How does a small protein hold on to a surface that is greasy in the middle and acidic around the edge? That was the problem posed by this site on RsbW, a serine-protein kinase from Roseovarius. Every structure and every outcome here was computed; none was measured, so whether any of these designs binds is unknown.

Target sequence: MSGHNRTAVSKQPPKTRRIDGIATDLGTREFLCTIAEWLRREDVLNSTVATVELVLAEATNNIIEHAYTGNAGPGVFWAELSLLESDLEVALCDLGRAFPEGLLPSGDLPDLDVALEQLPEGGFGWFLIYSQTKSVHYTRETGQNTLLLSFELGTDQK

Starting binder, 84 residues: DEDEIRSEFVRAFKALVEAVVEYRANGGDDRDEEELEKLIKGLKAMIKLLEEEEDDDDDEDEKIKRFFKQMKKSLKFLIKFLER

Here is the predicted structure of the unmutated complex.
């Protein structure tokens, strides 16, 4: 066997895209539309695109309501999307104020009983996000919020 | 049993979310208005069922109340999502 299989097998790099948004109702709709269009061009299943749209709609609504409340003008946010072999990974980022501890869990998907105990009254709609993602992680570093979401890329209908 | 009740509601919630996703995935720009109305009606019926279950709970368990409240919030968000 020549070295062909070790070096000559050409794999495309992971397909990545950055999409920017403005923290307004119109800005988030355009942002979500752009993401959905990109995912469809990459042949992501329509059901997966709809799931991503739904989860990101909830997540961006939380950025509008929490990260930038009280600011003089609309804030900015962006997504860095990576299509991997079996997953879509989305880093949803903003420069607003940090989310309160316990508003969004970090780490592995929670036991619903534990997450229920930790929810503040009137908390953000994490239930939907958790039920529709493979994983959710929140980090805050250097003035930036990052919500890391992982979605399973389906090959067949569930 | 509180765990069984939560499991039933989670299963129903997941079924409704799947129906919303399928409607959105299949509708594209040509969405069926009759199907949309039925889906919204189902979501509202689920919200009402959650409210009725809260009223029947003699045990003022704050954990189960927060669970119902968060599920209702998610169902209301689904209605807004469909109406966009």
């Amino acid at each position: 066997m020549s070295g062909h299989n070790r070096t000559a097998v050409s794999k495309q790099p992971p397909k990545t895209r950055r999409i920017d948004g403005i923290a307004t109702d119109l800005g988030t709709r355009e942002f979500l539309c752009t993401i959905a269009e990109w995912l469809r061009r990459e042949d992501v299943l329509n059901s997966t695109v709809a799931t991503v749209e739904l989860v990101l709609a909830e997540a961006t609504n939380n950025i509008i309501e929490h990260a930038y409340t009280g600011n003089a003008g609309p804030g900015v946010f962006w997504a860095e999307l990576s299509l991997l072999e079996s997953d879509l990974e989305v880093a949803l980022c903003d420069l607003g104020r940090a989310f309160p501890e316990g508003l969004l869990p970090s780490g592995d998907l929670p036991d619903l009983d534990v997450a229920l105990e930790q929810l503040p009254e009137g908390g953000f709609g994490w239930f939907l996000i958790y039920s529709q993602t493979k994983s959710v992680h929140y980090t805050r570093e250097t003035g930036q919020n990052t919500l890391l979401l992982s979605f399973e890329l389906g090959t067949d209908q569930k | 049993d509180e765990d069984e009740i939560r499991s039933e509601f989670v299963r129903a919630f997941k079924a409704l979310v799947e129906a919303v996703v399928e409607y959105r995935a299949n509708g594209g720009d040509d969405r069926d208005e009759e199907e949309l109305e039925k889906l919204i009606k189902g979501l509202k019926a689920m919200i009402k069922l959650l409210e009725e279950e809260e009223d029947d709970d003699d045990d003022e368990d704050e954990k189960i109340k927060r669970f119902f409240k968060q599920m209702k919030k998610s169902l209301k968000f689904l209605i807004k999502f469909l109406e966009r």

On the target, L54, A57, F124, F127 and L128 offered an apolar surface. Around it sat acids, including E53, E58, D113 and E117, and a loop from L119 to G123 with exposed backbone. The binder met this site with two helices. Helix 1 supplied F13, V17, V21, R24 and A25, among others; helix 3 supplied F67, Q70, M71, F77 and F81. This was our first template, and each variant was compared with the best design so far.

## Variant 1: F13I/R24H

In the template, F13 lay against the target's F127 and L128, while R24 rested on A50 and formed a salt bridge with E53. The variant put a branched aliphatic side chain at 13 and a smaller, more weakly basic one at 24. It was computed to be strongly unfavorable. No dependable placement on the target came out, so there were no new contacts to read. Losing the aromatic ring, the full positive charge or both may be to blame; the pair can't be separated.

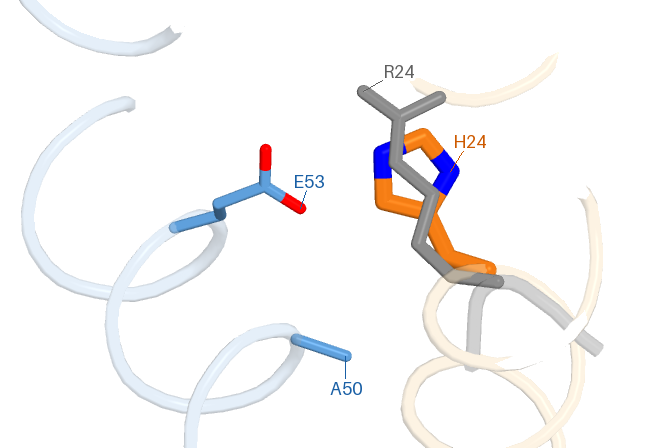
Close-up of R24H, with the variant laid onto the template's pose: old side chain gray, new one orange, target residues A50 and E53 blue. The close-ups each come from a single predicted structure, whose polar contacts are dashed; only those that persist from model to model count as bonds in the text.

## Variant 2: F13M/F81T

F13 was substituted again, this time with flexible methionine. Its partner was F81 on helix 3, which touched the target's E53, L54 and A57 and now became a small, partly polar threonine. The variant underperformed the template in silico by a wide margin, again without a trustworthy placement. Two aromatic rings had gone from an apolar surface, which probably hurt, but the shares of F13M and F81T remain unknown.

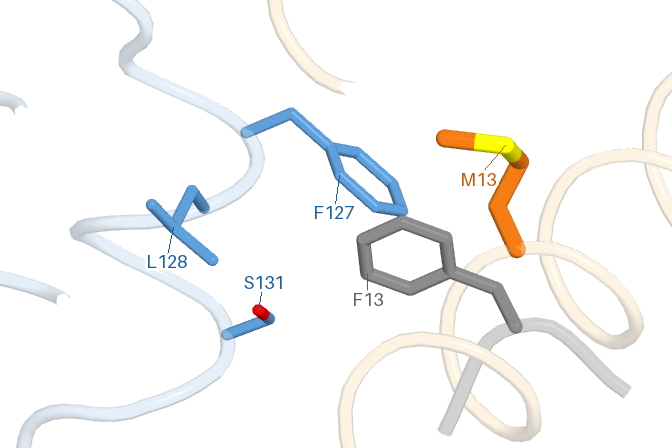
Close-up of F13M, with the target's F127, L128 and S131.

## Variant 3: V21S/R84I

V21 sat on the target's S47. R84, at the binder's C-terminal end, lay near the target's R29, positive beside positive. The variant made position 21 small and polar and position 84 apolar. The modelled interface deteriorated. S21 made only slight contact with T51, L54 and Q132, though I84 did settle on R29. Elsewhere, F13 lost L128 and L78 lost L54. Serine offers less apolar surface than valine, a likely handicap, but R84I came along with it.

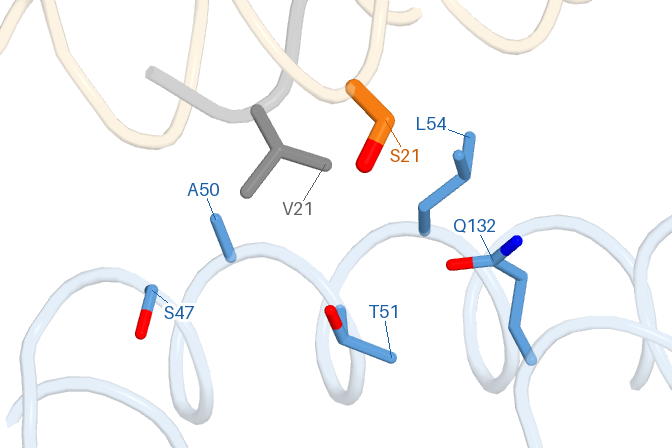
Close-up of V21S, with the target's S47, A50, T51, L54 and Q132.

## Variant 4: A25L

This was a single substitution. A25, near the end of helix 1, touched the target's N46, and leucine made it much larger. The result was a far poorer predicted binder. L25 reached S47 instead of N46, while F13 and V17 both lost L128 and L78 lost L54. The bigger side chain may have pushed the helix away from contacts it had already made.

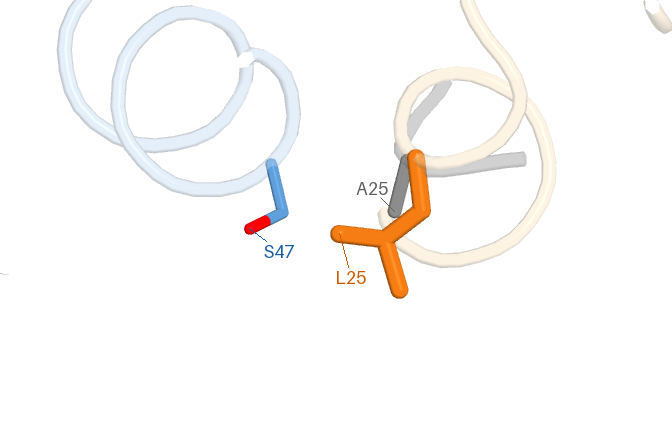
Close-up of A25L, with the template binder laid onto the variant's pose and the target's S47 drawn.

## Variant 5: R6K

R6 made only slight contact with the target's D113 and L116. Lysine kept the positive charge on a different side chain. The prediction hardly moved, and the template stayed. K6 formed a salt bridge with the target's E117, but the binder's own D3 now lay near that same glutamate, negative beside negative. The gain and the cost may roughly have cancelled.

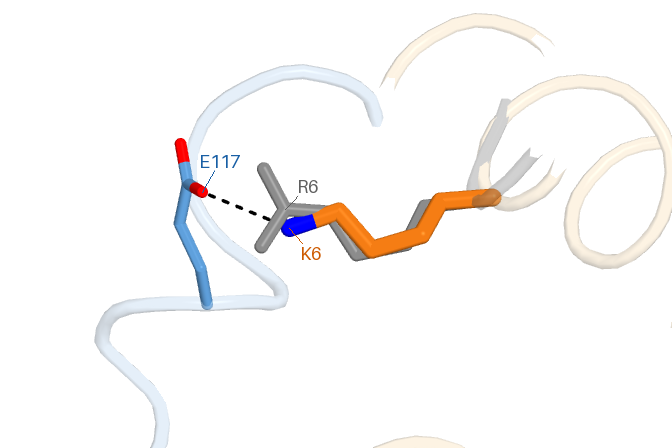
Close-up of R6K, with the template binder laid onto the variant's pose and the target's E117 drawn.

## Variant 6: A25K

Back to A25 and its contact with N46, now with a long, charged side chain. The variant was computed to be unfavorable, though not as severely as A25L. K25 only grazed S47 and T51, and L78 lost L54. Leucine and lysine differ in polarity but are both much larger than alanine, so size is the simplest shared explanation.

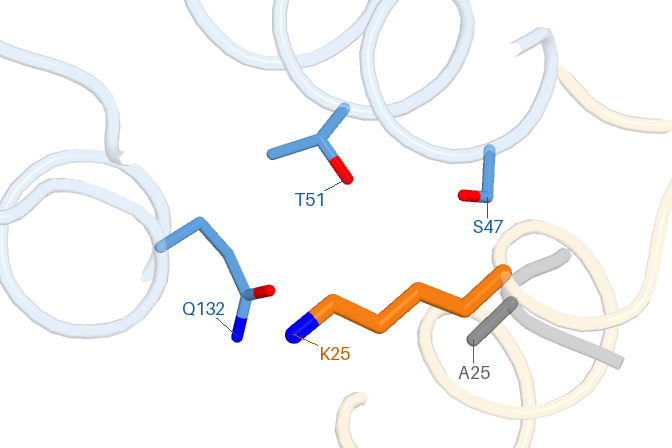
Close-up of A25K, with the template binder laid onto the variant's pose and the target's S47, T51 and Q132 drawn.

## Variant 7: R84K

R84 still sat near the target's R29, and lysine kept its charge. The variant matched the template in silico, near enough. K84 held no lasting contact with the target. One positive charge had replaced another at the edge of the interface, so a small effect is unsurprising.

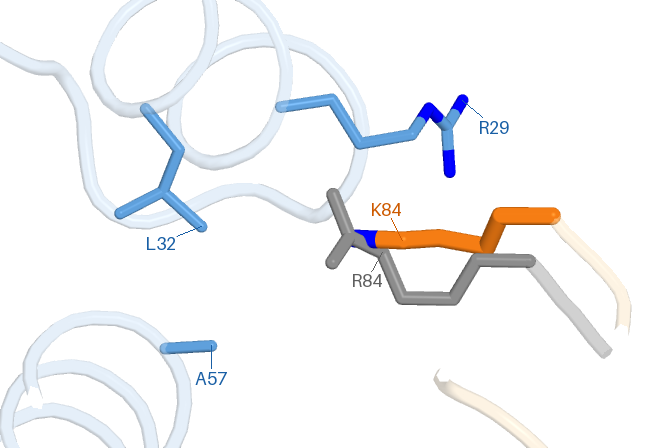
Close-up of R84K, with the target's R29, L32 and A57.

## Variant 8: D3K/V21I

D3 had no lasting target contact in the template, and V21 touched S47. Here an acid became a base, and valine gained one more carbon. The variant outperformed the template in silico, and both substitutions were carried forward. I21 now reached the target's L54 and Q132, although F13 gave up L128. K3 still touched nothing. A larger apolar side chain beside L54 is a plausible help, and so is removing a negative charge from a binder facing an acidic rim; this variant doesn't tell us which mattered.

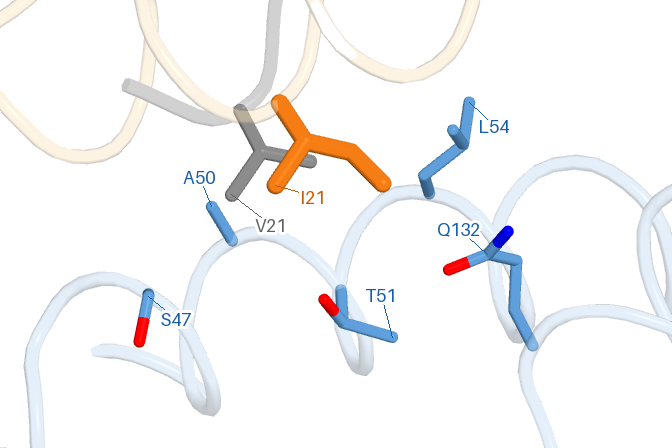
Close-up of V21I, with the target's S47, A50, T51, L54 and Q132.

## Variant 9: S7R

S7, on helix 1, had no lasting target contact. Arginine brought length and a positive charge. The modelled interface improved, and R7 joined the template. It lay along the target's L112 and L116 and formed a salt bridge with D113, while V10 gained F127. A side chain long enough to reach the target, where serine had not, probably accounts for the gain.

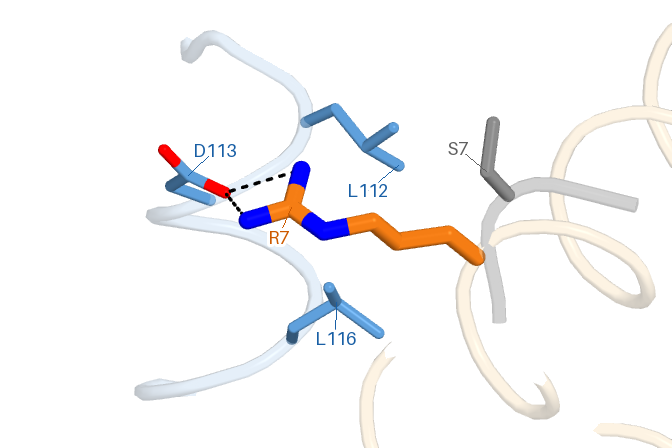
Close-up of S7R, with the target's L112, D113 and L116.

## Variant 10: F67T

By now F67, on helix 3, was touching the target's L116, L119 and F124. Threonine took away the ring and most of the bulk. The variant was a better predicted binder, so T67 was kept. T67 itself had no lasting contact. Instead, F9 reached F124, F13 regained L128 and F77 reached L54. There were losses too: S74's hydrogen bond to the backbone of G125, and the contacts of F77 with N61 and L78 with L54. The smaller side chain may have made room for the other aromatics.

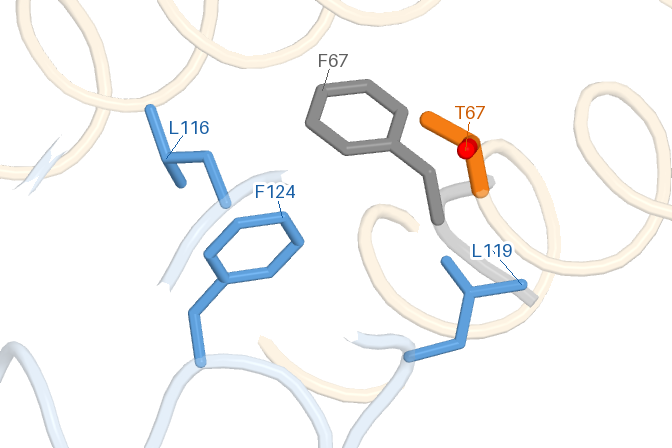
Close-up of F67T, with the target's L116, L119 and F124.

## Variant 11: Q70S

Q70 hydrogen-bonded to the backbone of the target's P120 and lay against G123 and F124. Serine is shorter but still polar. It came out about level, and Q70 stayed. S70 hydrogen-bonded to the backbone of G122 and kept F124; R66 gained a salt bridge with E121, while F77 lost L128. Either polar side chain could apparently serve this loop.

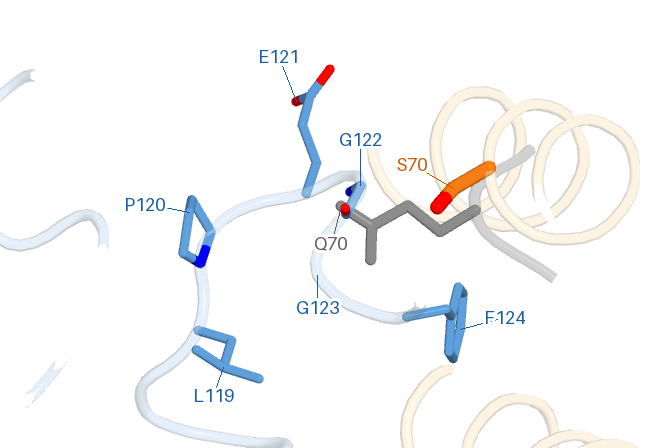
Close-up of Q70S, with the target's L119, P120, E121, G122, G123 and F124.

## Variant 12: D58P/M71G

D58, in a binder loop, touched nothing on the target. M71, on helix 3, lay against F124. The substitutions put a rigid proline in the loop and removed the side chain at 71. The modelled interface deteriorated, despite a new R66 salt bridge with E121 and a contact between L78 and L54. G71 scarcely met F124, a likely cost of having no side chain, but any effect of D58P is mixed in.

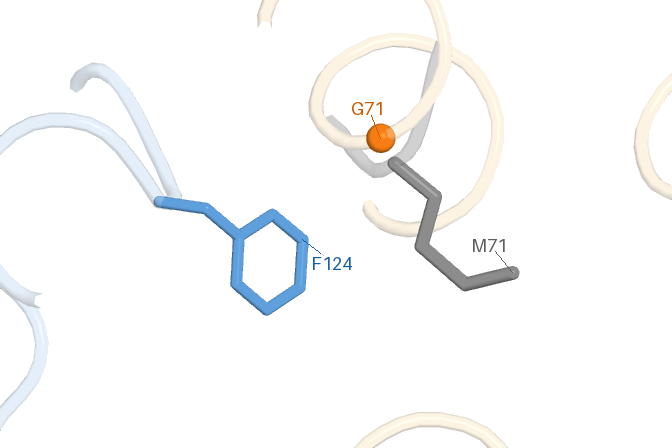
Close-up of M71G, with the target's F124.

## Variant 13: V20D

V20 made only slight contact with the target's L54. Aspartate replaced an apolar side chain with a negatively charged one. The variant was computed to be highly unfavorable, and no reliable placement survived. A negative charge suits neither apolar L54 nor the acids nearby, though V20's slight contact doesn't by itself explain so large a drop.

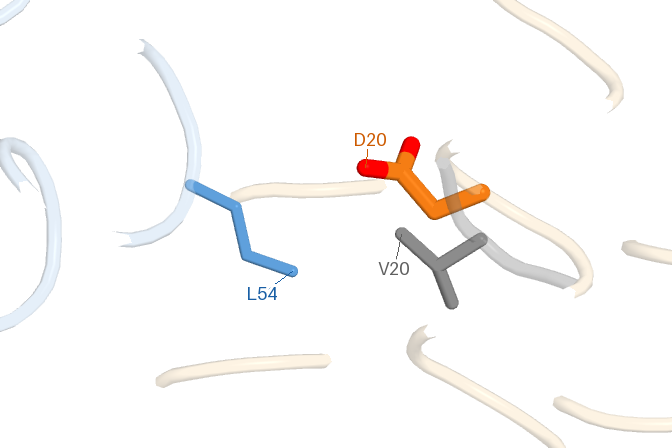
Close-up of V20D, with the target's L54.

## Variant 14: F9L/Q70S

F9 lay against the target's F124, and Q70 held the loop as before. Leucine stayed apolar but lost the ring; serine returned at 70. This variant underperformed by a large margin. The binder shifted on the target: L9 lost all lasting contact, S70 moved to W126, and the salt bridges from K3 to E117 and R7 to D113 disappeared. New contacts from T67 and M71 to F127 did not make up for this. Since Q70S alone had been nearly neutral, suspicion falls on F9L, alone or in combination.

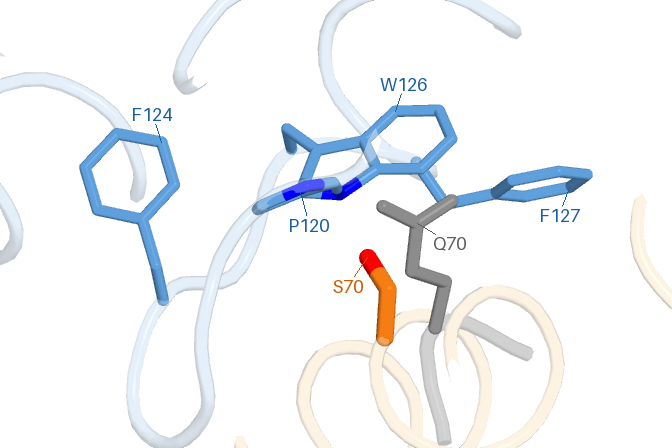
Close-up of Q70S in the F9L/Q70S variant, with the template binder laid onto the variant's pose and the target's P120, F124, W126 and F127 drawn.

## Variant 15: R7F

R7 held its salt bridge with the target's D113. Phenylalanine gave up the charge for an aromatic ring. The prediction was essentially unchanged, and R7 stayed. F7 lay against D113 and L116. Apolar contact may have compensated for the lost charge, so a salt bridge doesn't look essential here.

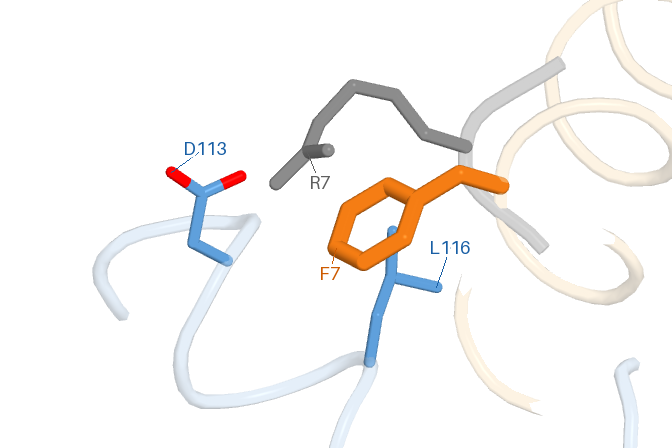
Close-up of R7F, with the target's D113 and L116.

## Variant 16: F9Y

F9 was still on F124, and tyrosine kept the ring while adding a hydroxyl. It was a much poorer predicted binder. Y9 lost F124, as did V10 and F13, and K3 lost E117; new contacts from K14, R66 and K73 did not compensate. The added polarity probably suited this apolar spot badly.

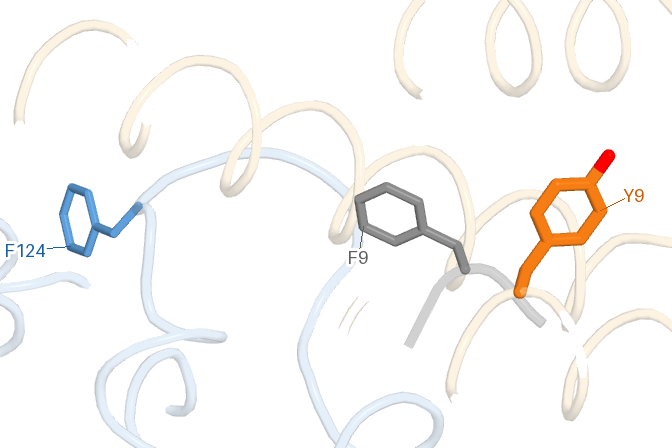
Close-up of F9Y, with the target's F124.

## Variant 17: S74F

S74, on helix 3, touched F124. Phenylalanine offered far more apolar surface. Even so, the variant was computed to be far less favorable. F74 did meet F124 and L128, but V10 lost F124 and F77 lost L128. The large ring may have displaced its neighbors, though the contacts only partly explain the size of the drop.

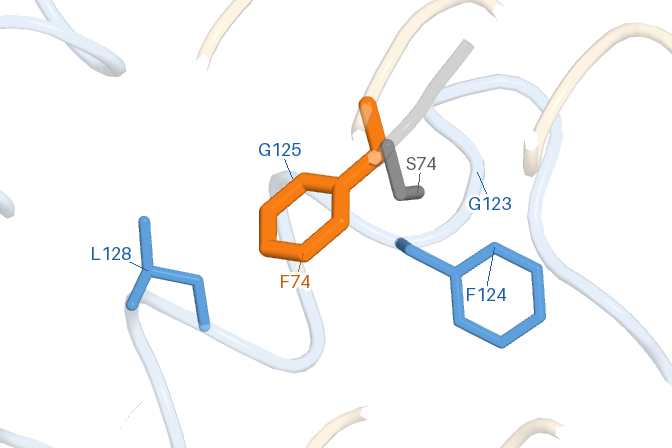
Close-up of S74F, with the target's G123, F124, G125 and L128.

## Where the template ended

The best design carried D3K, V21I, S7R and F67T, and was predicted to be far better than the starting binder.

Final binder: DEKEIRREFVRAFKALVEAVIEYRANGGDDRDEEELEKLIKGLKAMIKLLEEEEDDDDDEDEKIKRTFKQMKKSLKFLIKFLER

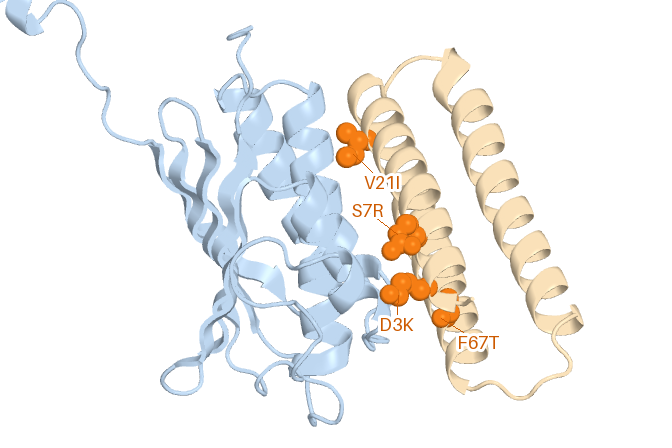
The whole final complex, target pale blue and binder pale orange, with the side chains that differ from the start as orange spheres.

## What this site wants

The predictions favor an apolar core on helix 1. Position 9 wants phenylalanine against F124: tyrosine fared badly alone, and leucine did so alongside Q70S. F13, on F124, F127 and L128, also looks valuable, but its replacements were never tested alone. Isoleucine at 21 suits L54, with the caveat that it arrived with D3K.

Around that core, the predictions favor reach and positive charge toward the target's acids. In the final model, K3 paired with E117, R7 with D113 and R24 with E53. At 7, phenylalanine did about as well as arginine, so contact may count as much as charge.

Helix 3 needs restraint. Threonine at 67 was favored over phenylalanine, and serine at 74 over phenylalanine. Position 70 wants a polar side chain for the loop backbone, and glutamine or serine will do. M71 and F81 probably help through apolar contact, though both were tested only in pairs.

What to avoid, then, is bulk at 25, where alanine beat both leucine and lysine, a negative charge at 20, and the assumption that more greasy surface is always better.